# Mutating a helical minibinder against an HTH AsnC-type domain-containing protein

The starting design was a 66-residue minibinder that laid two helices across its target, an HTH AsnC-type domain-containing protein from Actinomycetes. All structures and binding effects described here were computed, not measured.

Target sequence: MPPRRRAAAPNASTAPLRDLTDVPAQSPPVPLDDVDRQILVLLSKDSRRSQRALARELGMSAPAVGERIARLERLGVIRGYGIALDWSAAGFPMTVYLTITAVQGYQQRELVEKLALIPELEGLDIVTGAIDMLARLRVRDHLHLRQLLMNHIWQIEGVQRTETMLSLVEIAPKNLVAELLSGPPG

Starting design: SDKEIEKMMKILREWLRHVPEMIEKIKKADGPIKEIMIKKLIALLEAVAELSEELAEKIKEQKRRQ

Co-folded model of the target and the binder:
Amino acid sequence: MPPRRRAAAPNASTAPLRDLTDVPAQSPPVPLDDVDRQILVLLSKDSRRSQRALARELGMSAPAVGERIARLERLGVIRGYGIALDWSAAGFPMTVYLTITAVQGYQQRELVEKLALIPELEGLDIVTGAIDMLARLRVRDHLHLRQLLMNHIWQIEGVQRTETMLSLVEIAPKNLVAELLSGPPG
Amino acid sequence: SDKEIEKMMKILREWLRHVPEMIEKIKKADGPIKEIMIKKLIALLEAVAELSEELAEKIKEQKRRQ
Repeated sequence: MPPRRRAAAPNASTAPLRDLTDVPAQSPPVPLDDVDRQILVLLSKDSRRSQRALARELGMSAPAVGERIARLERLGVIRGYGIALDWSAAGFPMTVYLTITAVQGYQQRELVEKLALIPELEGLDIVTGAIDMLARLRVRDHLHLRQLLMNHIWQIEGVQRTETMLSLVEIAPKNLVAELLSGPPG
Repeated sequence: SDKEIEKMMKILREWLRHVPEMIEKIKKADGPIKEIMIKKLIALLEAVAELSEELAEKIKEQKRRQ
């Protein structure tokens, strides 16, 4: 069999996978040399490449590539692997941004935990400004959105107010890994 | 109930506000982007019609119970 063991596949989308129940912790910067950056760029373009294929392109041994990948995983630079979906094709074509104003004095962690239980929640940020949180949701249609708001989100104690913004057009995402990690280190 | 009617009215108010906002963006768009926005406007208008019918029926039902 000509194919070698394939490298574990990082998510090919421009958005990193996030565990919404994860307590936000800022990782310190990890020094990345040219080889590290090249590995990340190559994996960002096709994460199903085998270690041998990566090694061939980089002029390295497969074990050396494997050790580099394992280190990047251990240090948390590579957070995981997944698939990127066309959500419209998967039956969830409607993207919604929801601003959330929390009840004054309500425990922020408890609110985040309750919001994280909502299956349609793709991402949640605690933000500066007049509102407290910004959520990104994936839903099927307007009826689904109405039911989600009325039956779930507005039932969460601690949610004082929400405002809905409908995404009209999603502009094609960039490969940010390639954009930021290609080229010479500073 | 009065709570359910209030929630439905809140949703309807938001959706009605989006209609003119979408229309203004459609006027500025062209090509395939404009066609996508038009499809989404049609879907929103259909959702508004459905919600409006349901809300009207709930108000009529509540009035009969008085």

Binder helix 1 ran from the target's helical M150 and W154, met by K7 and I11, to a strand where E14 and H18 hydrogen-bonded to target T164. Helix 2 ran from the target's loop at L168 and V169, past H142, to a salt bridge between binder E54 and target R146.

Every mutation was made in the binder, and residues numbered above 66 always belong to the target. Each design was built on and compared with the best one so far, its parent.

## Design 1: K7F and I33W

K7 lay against M150 and W154, while I33 grazed V169. The predicted effect of K7F with I33W was about neutral for binding, so the parent stayed. F7 kept the same partners, and W33 settled against V169 and I171. The lysine's aliphatic stem may already have supplied what the ring offered.

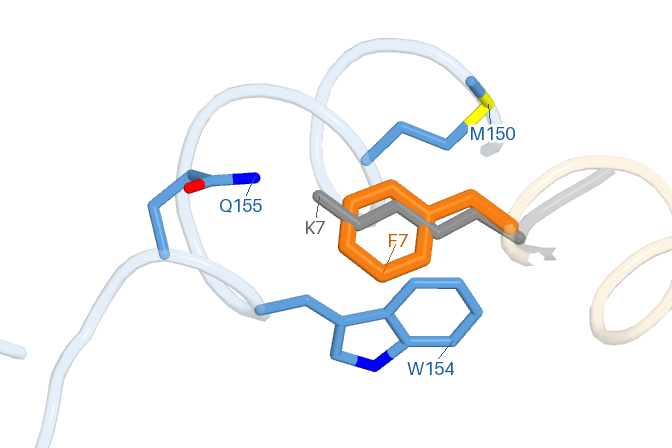
K7F beside target M150, W154 and Q155, with the old side chain gray, the new one orange and target residues blue. Dashes in these pictures mark polar contacts in a single prediction; some don't hold up in repeat predictions, and the text doesn't count them.

## Design 2: K10Y, I11M and A47T

K10 leaned on W154, I11 sat among R146, M150 and W154, and A47 met H142. What this variant did to predicted binding was reduce it, and it was dropped. The binder could not be placed reliably, leaving no contacts to show which mutation mattered.

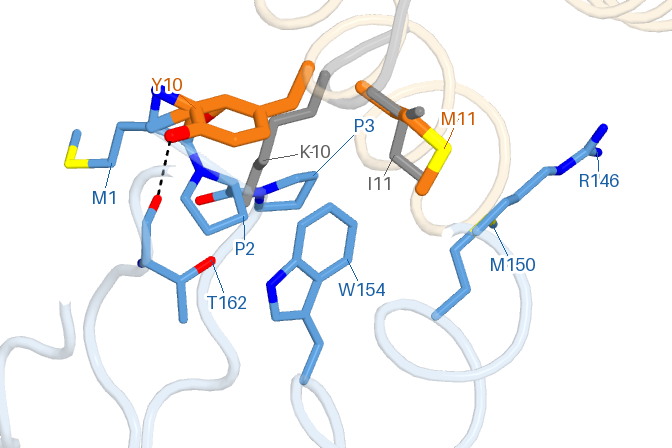
I11M and K10Y with target R146, M150, W154 and T162.

## Design 3: E4Q, I33M and E54D

E4 and I33 only brushed M150 and V169, respectively, while E54 paired with R146. Once mutated, the binder was predicted to bind about equally well, and the parent was retained. Q4 rested on M150, M33 skimmed V169 and I171, and D54 preserved the salt bridge. Apparently either length of acid could serve the flexible arginine.

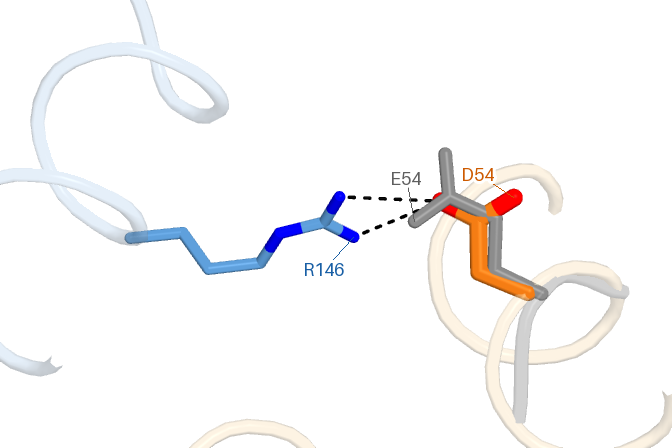
E54D beside target R146.

## Design 4: E4W and E14S

E4 was at the edge of M150, whereas E14 lay against T164 and hydrogen-bonded to its backbone and side chain. Given E4W and E14S, the binder was expected to bind worse, so neither was kept. W4 remained marginal and S14 hardly reached T164. A new contact between binder M8 and R146 presumably could not repay the lost hydrogen bonds.

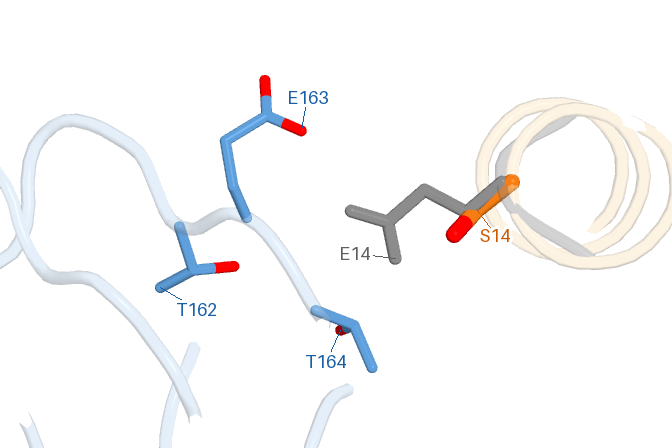
E14S beside target T162, E163 and T164.

## Design 5: E4R, E14D and R17Q

E4 grazed M150, E14 gripped T164, and R17 formed a salt bridge with E163. With these mutations, the modelled hold on the target loosened, and the parent stood. R4 lay against M150, but neither D14 nor Q17 found a lasting partner. Aspartate was probably too short to reach T164, although the broken bridge to E163 could also have contributed.

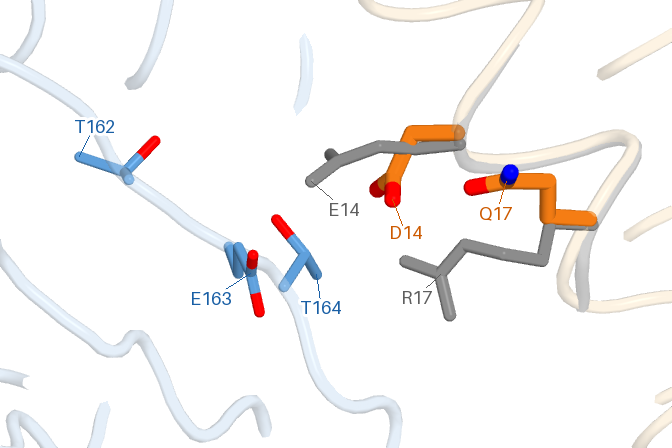
E14D and R17Q with target T162, E163 and T164.

## Design 6: L51W and E54Y

Both original residues engaged R146, L51 by packing and E54 by charge. The computed effect of replacing them was strongly unfavorable, and the design was discarded. No dependable placement emerged. Two large rings may have crowded the arginine while depriving it of a counter-charge.

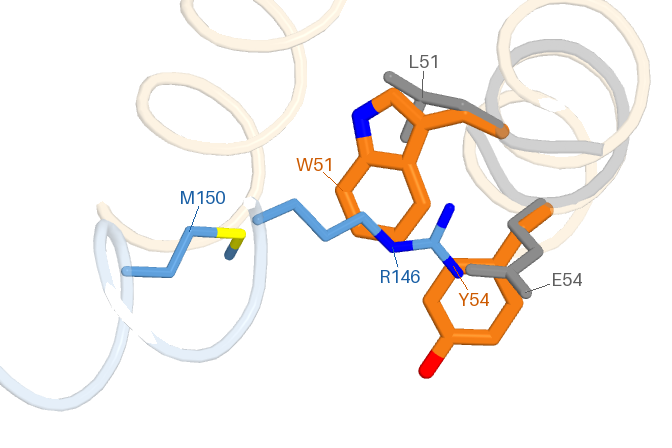
L51W and E54Y with target R146 and M150.

## Design 7: K7Q and M22I

K7 contacted M150 and W154, and M22 spanned L166 and L168. What the pair did to predicted binding was improve it, making this the new parent. Q7 kept both partners, while I22 touched only L168. The contacts did not explain the gain, and neither mutation could be credited alone.

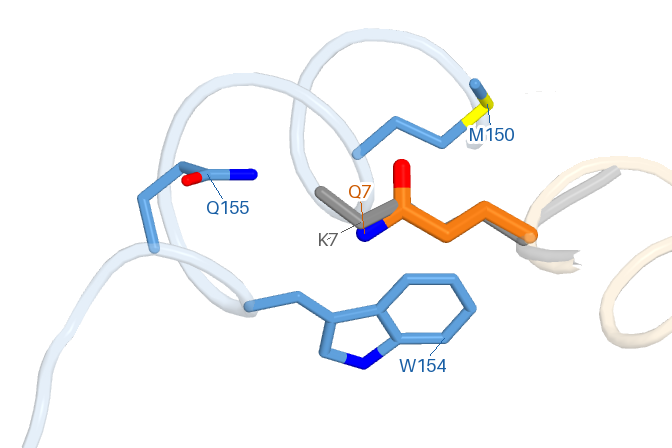
K7Q beside target M150, W154 and Q155.

## Design 8: M8T and I22F

M8 rested on M150, and I22 on L168. When M8T and I22F were made, the binder was predicted to bind far worse, and both were dropped. T8 scarcely reached M150, while F22 still met L168. The short, polar threonine likely gave up useful hydrophobic contact, though the ring at 22 may also have fitted poorly.

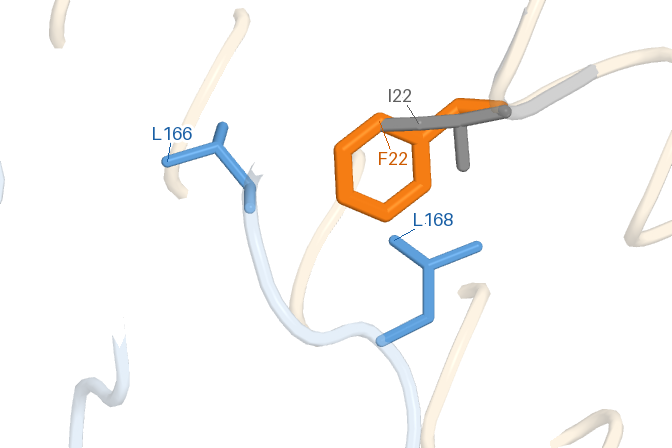
I22F beside target L166 and L168.

## Design 9: I11Y and K25I

I11 nestled among R146, M150 and W154, and in this parent K25 only brushed L168. Given these mutations, the binder was expected to bind worse, so the parent remained.

Y11 hydrogen-bonded to the H142 backbone and touched L145, R146, L149 and W154, while I25 closed on L168. Binder W15 traded R146 for M94, L145 and T164, and binder H18 lost L166. The tyrosine seems to have made its new contacts at the cost of disturbing its neighbors.

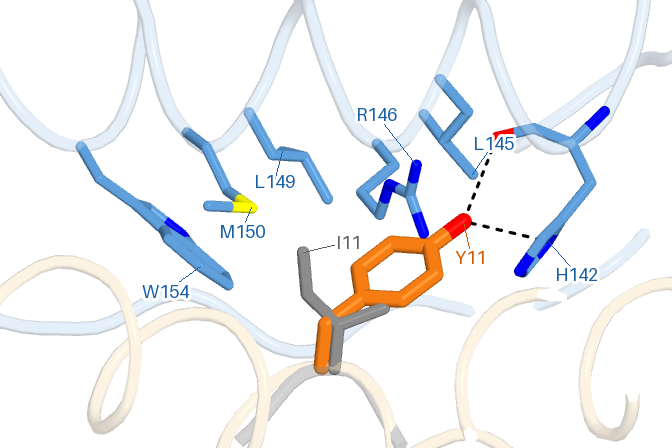
I11Y among target H142, L145, R146, L149, M150 and W154.

## Design 10: K10Y, I11L and L44T

K10 lay on W154, I11 met R146, M150 and W154, and L44 touched H142. With these mutations, the predicted hold tightened, and all three were carried forward.

Y10 stayed against W154 and added a hydrogen bond to the T162 backbone. L11 kept the isoleucine's partners, and T44 only skimmed H142 and L166. Tyrosine, offering both a ring and a hydroxyl, was a plausible contributor. Yet K10Y had also been in design 2, so the accompanying mutations mattered.

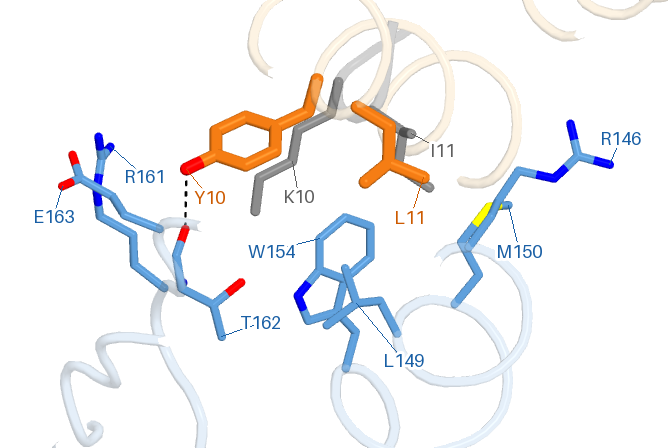
I11L and K10Y with target R146, M150, W154 and T162.

## Design 11: P20G, K40M and E54D

P20 had no consistent target contact, K40 lay on L168 and hydrogen-bonded to the S167 and L168 backbone, and E54 paired with R146. The predicted effect was favorable for binding, and this design became the parent.

G20 stayed off the interface, and M40 kept the L168 packing without the hydrogen bonds. D54 both bridged to R146 and rested against it, and binder T44 gained a hydrogen bond to H142. Helix 2 may have seated better, or removing a proline may have relaxed helix 1. E54D had already appeared in the neutral design 3, so it earned no separate credit.

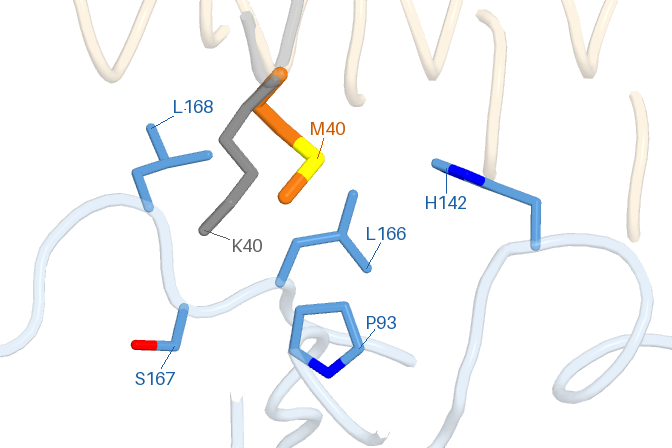
K40M with target H142, L166, S167 and L168.

## Design 12: E14V, I36E and A47L

E14 bonded to T164, I36 sat on V169, and A47 faced H142. What this variant did to computed binding was reduce it sharply, and it was set aside. Its position on the target was uncertain. Valine cannot make glutamate's hydrogen bonds, but a charge beside V169 or extra bulk against H142 could also have been responsible.

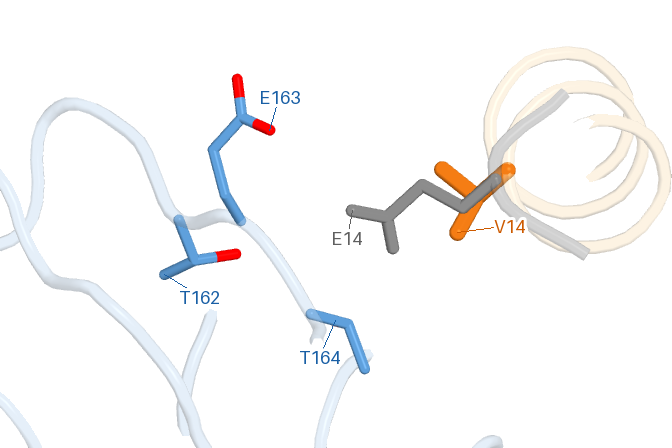
E14V beside target T162, E163 and T164.

## Design 13: M40F and D54N

M40 touched L168, and D54 held R146. With M40F and D54N in place, the binder was predicted to bind far worse, and the parent was kept. F40 spread over M94, L166 and L168, but N54 only grazed R146. Binder E14 and K25 also lost their packing against T164 and L168, respectively. Removing the charge probably cost an anchor, and the ring may have shifted helix 1.

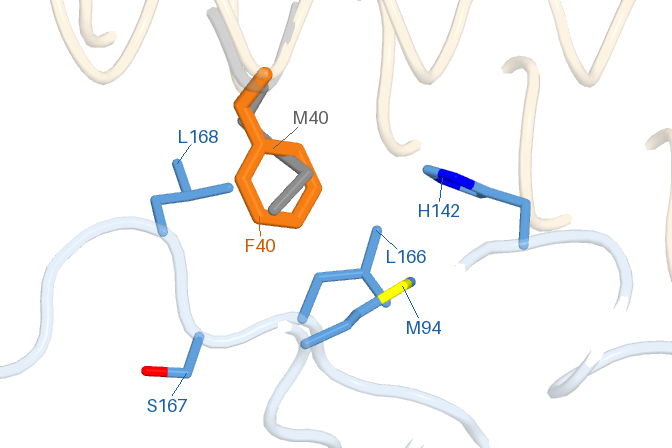
M40F with target M94, H142, L166, S167 and L168.

## Design 14: Y10W, L11D and M37I

Y10 engaged W154 and the T162 backbone, L11 now lay against R146 and W154, and M37 met V169. With these mutations, the modelled hold loosened greatly, and none was retained. No trustworthy arrangement was found. Burying a carboxylate at 11 was a likely penalty, and tryptophan also lacks the tyrosine's hydroxyl.

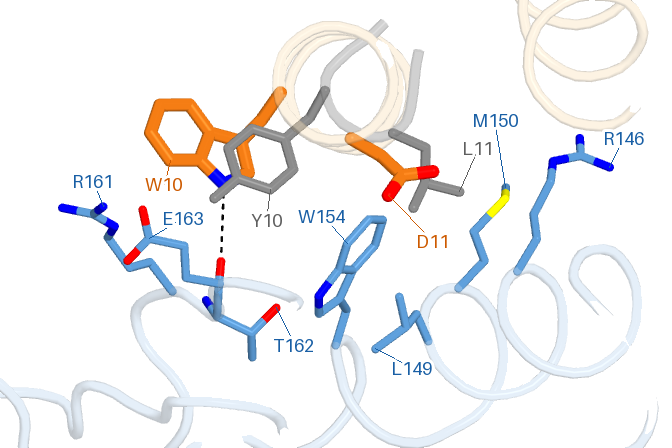
L11D and Y10W with target R146, M150, W154 and T162.

## Design 15: Q7L and I33L

Q7 leaned on W154, and I33 just reached V169. The predicted effect of the two leucines was unfavorable, leaving the parent in place. L7 still met W154, and L33 sat more fully on V169. These contacts offered no explanation for the decline.

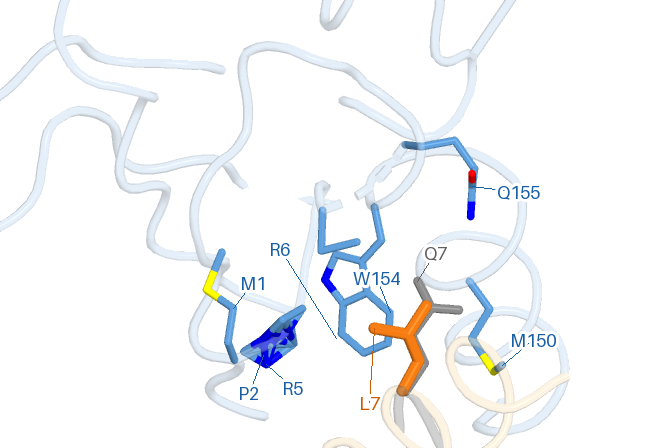
Q7L with target M150, W154 and Q155 and part of the target's N-terminus.

## Design 16: L11F, K25P and L51E

L11 contacted R146 and W154, K25 lay along L168, and L51 flanked R146. What this variant did to expected binding was cut it severely, and it was dropped. The complex was too uncertain to read contacts from. Proline could have disrupted helix 1, and a ring at 11 recalled design 9, but losing the leucine beside R146 was also a candidate.

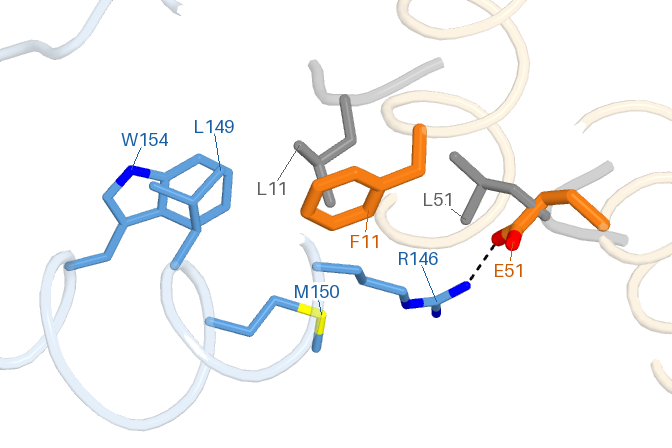
L11F and L51E with target R146, L149, M150 and W154.

## Design 17: E14R and I33T

E14 hydrogen-bonded to T164, while I33 lightly touched V169. Once these mutations were made, the binder was predicted to bind far worse, and the parent stayed. R14 formed a salt bridge with E163 in place of the T164 contacts, and T33 remained peripheral. The new ion pair was probably a poor exchange, since arginine cannot stand in for a carboxylate as a hydrogen-bond acceptor.

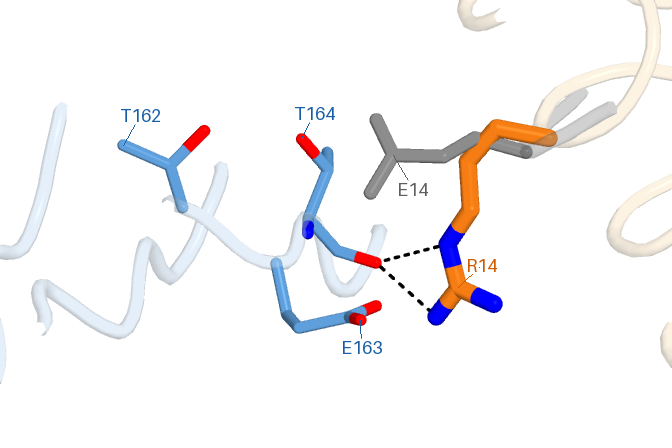
E14R beside target T162, E163 and T164.

## Design 18: E14D, I22E and A47T

E14 held T164, I22 rested on L168, and A47 adjoined H142. Given these mutations, the binder was expected to bind far worse, and the design was discarded. It could not be positioned with confidence. A shortened acid at 14, a charge against L168 and a branched side chain beside H142 may each have contributed.

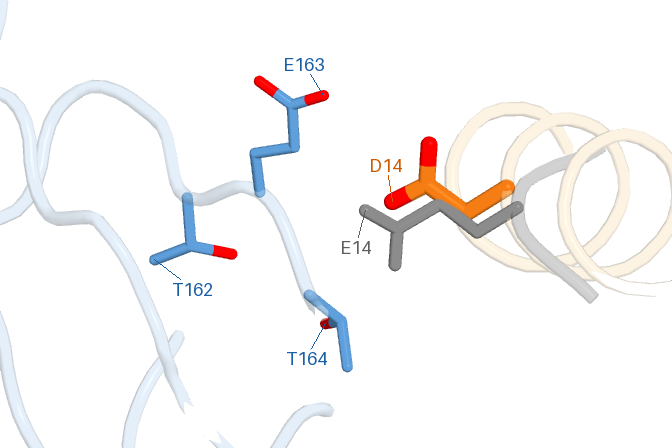
E14D beside target T162, E163 and T164.

## The resulting binder

Design 11 was the best overall, carrying K7Q, K10Y, I11L, P20G, M22I, K40M, L44T and E54D. It was predicted to bind far better than the start, and its interface was modelled with confidence.

Final sequence: SDKEIEQMMYLLREWLRHVGEIIEKIKKADGPIKEIMIKMLIATLEAVAELSEDLAEKIKEQKRRQ

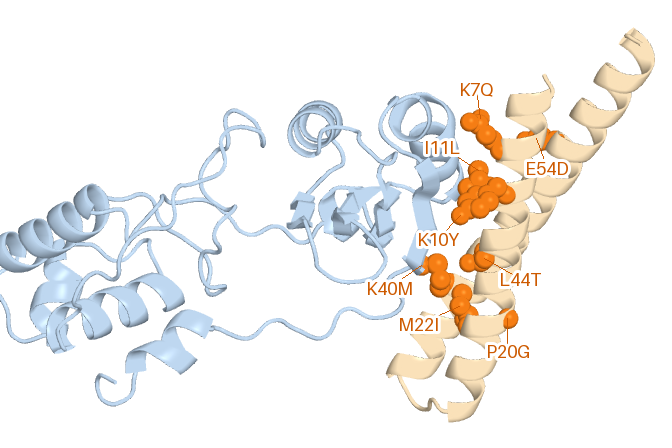
The whole final complex, with the target pale blue, the binder pale orange and side chains that differ from the start as orange spheres.

## What this target wants from a binder

Because mutations always came in groups, these preferences are inferences. Along the target's strand, the predictions favored glutamate at binder position 14, hydrogen-bonding to T164 alongside H18. Every design that replaced that glutamate fared worse, even with aspartate. Tyrosine at 10 suited the space between W154 and the T162 backbone.

Against the target's helical surface, the predictions favored leucine or isoleucine at 11, methionine at 8 and glutamine at 7. Target R146 was best served by an acid of either length at 54, with binder W15 and L51 alongside, and target H142 by the modest side chains of T44 and A47. At the loop, they favored flexible or aliphatic groups, with I22, M40 and the stem of K25 against L168, and I36 and M37 against V169.

The designs that fared worse suggested avoiding rings at 11, 22, 40 and 51, acids at the hydrophobic positions 11, 22, 36 and 51, proline at 25, and loss of the charge at 54. Extra contact at the peripheral positions 4 and 33 came with no predicted gain. Overall, the predictions favored side chains that fitted while leaving the interactions with T164 and R146 intact.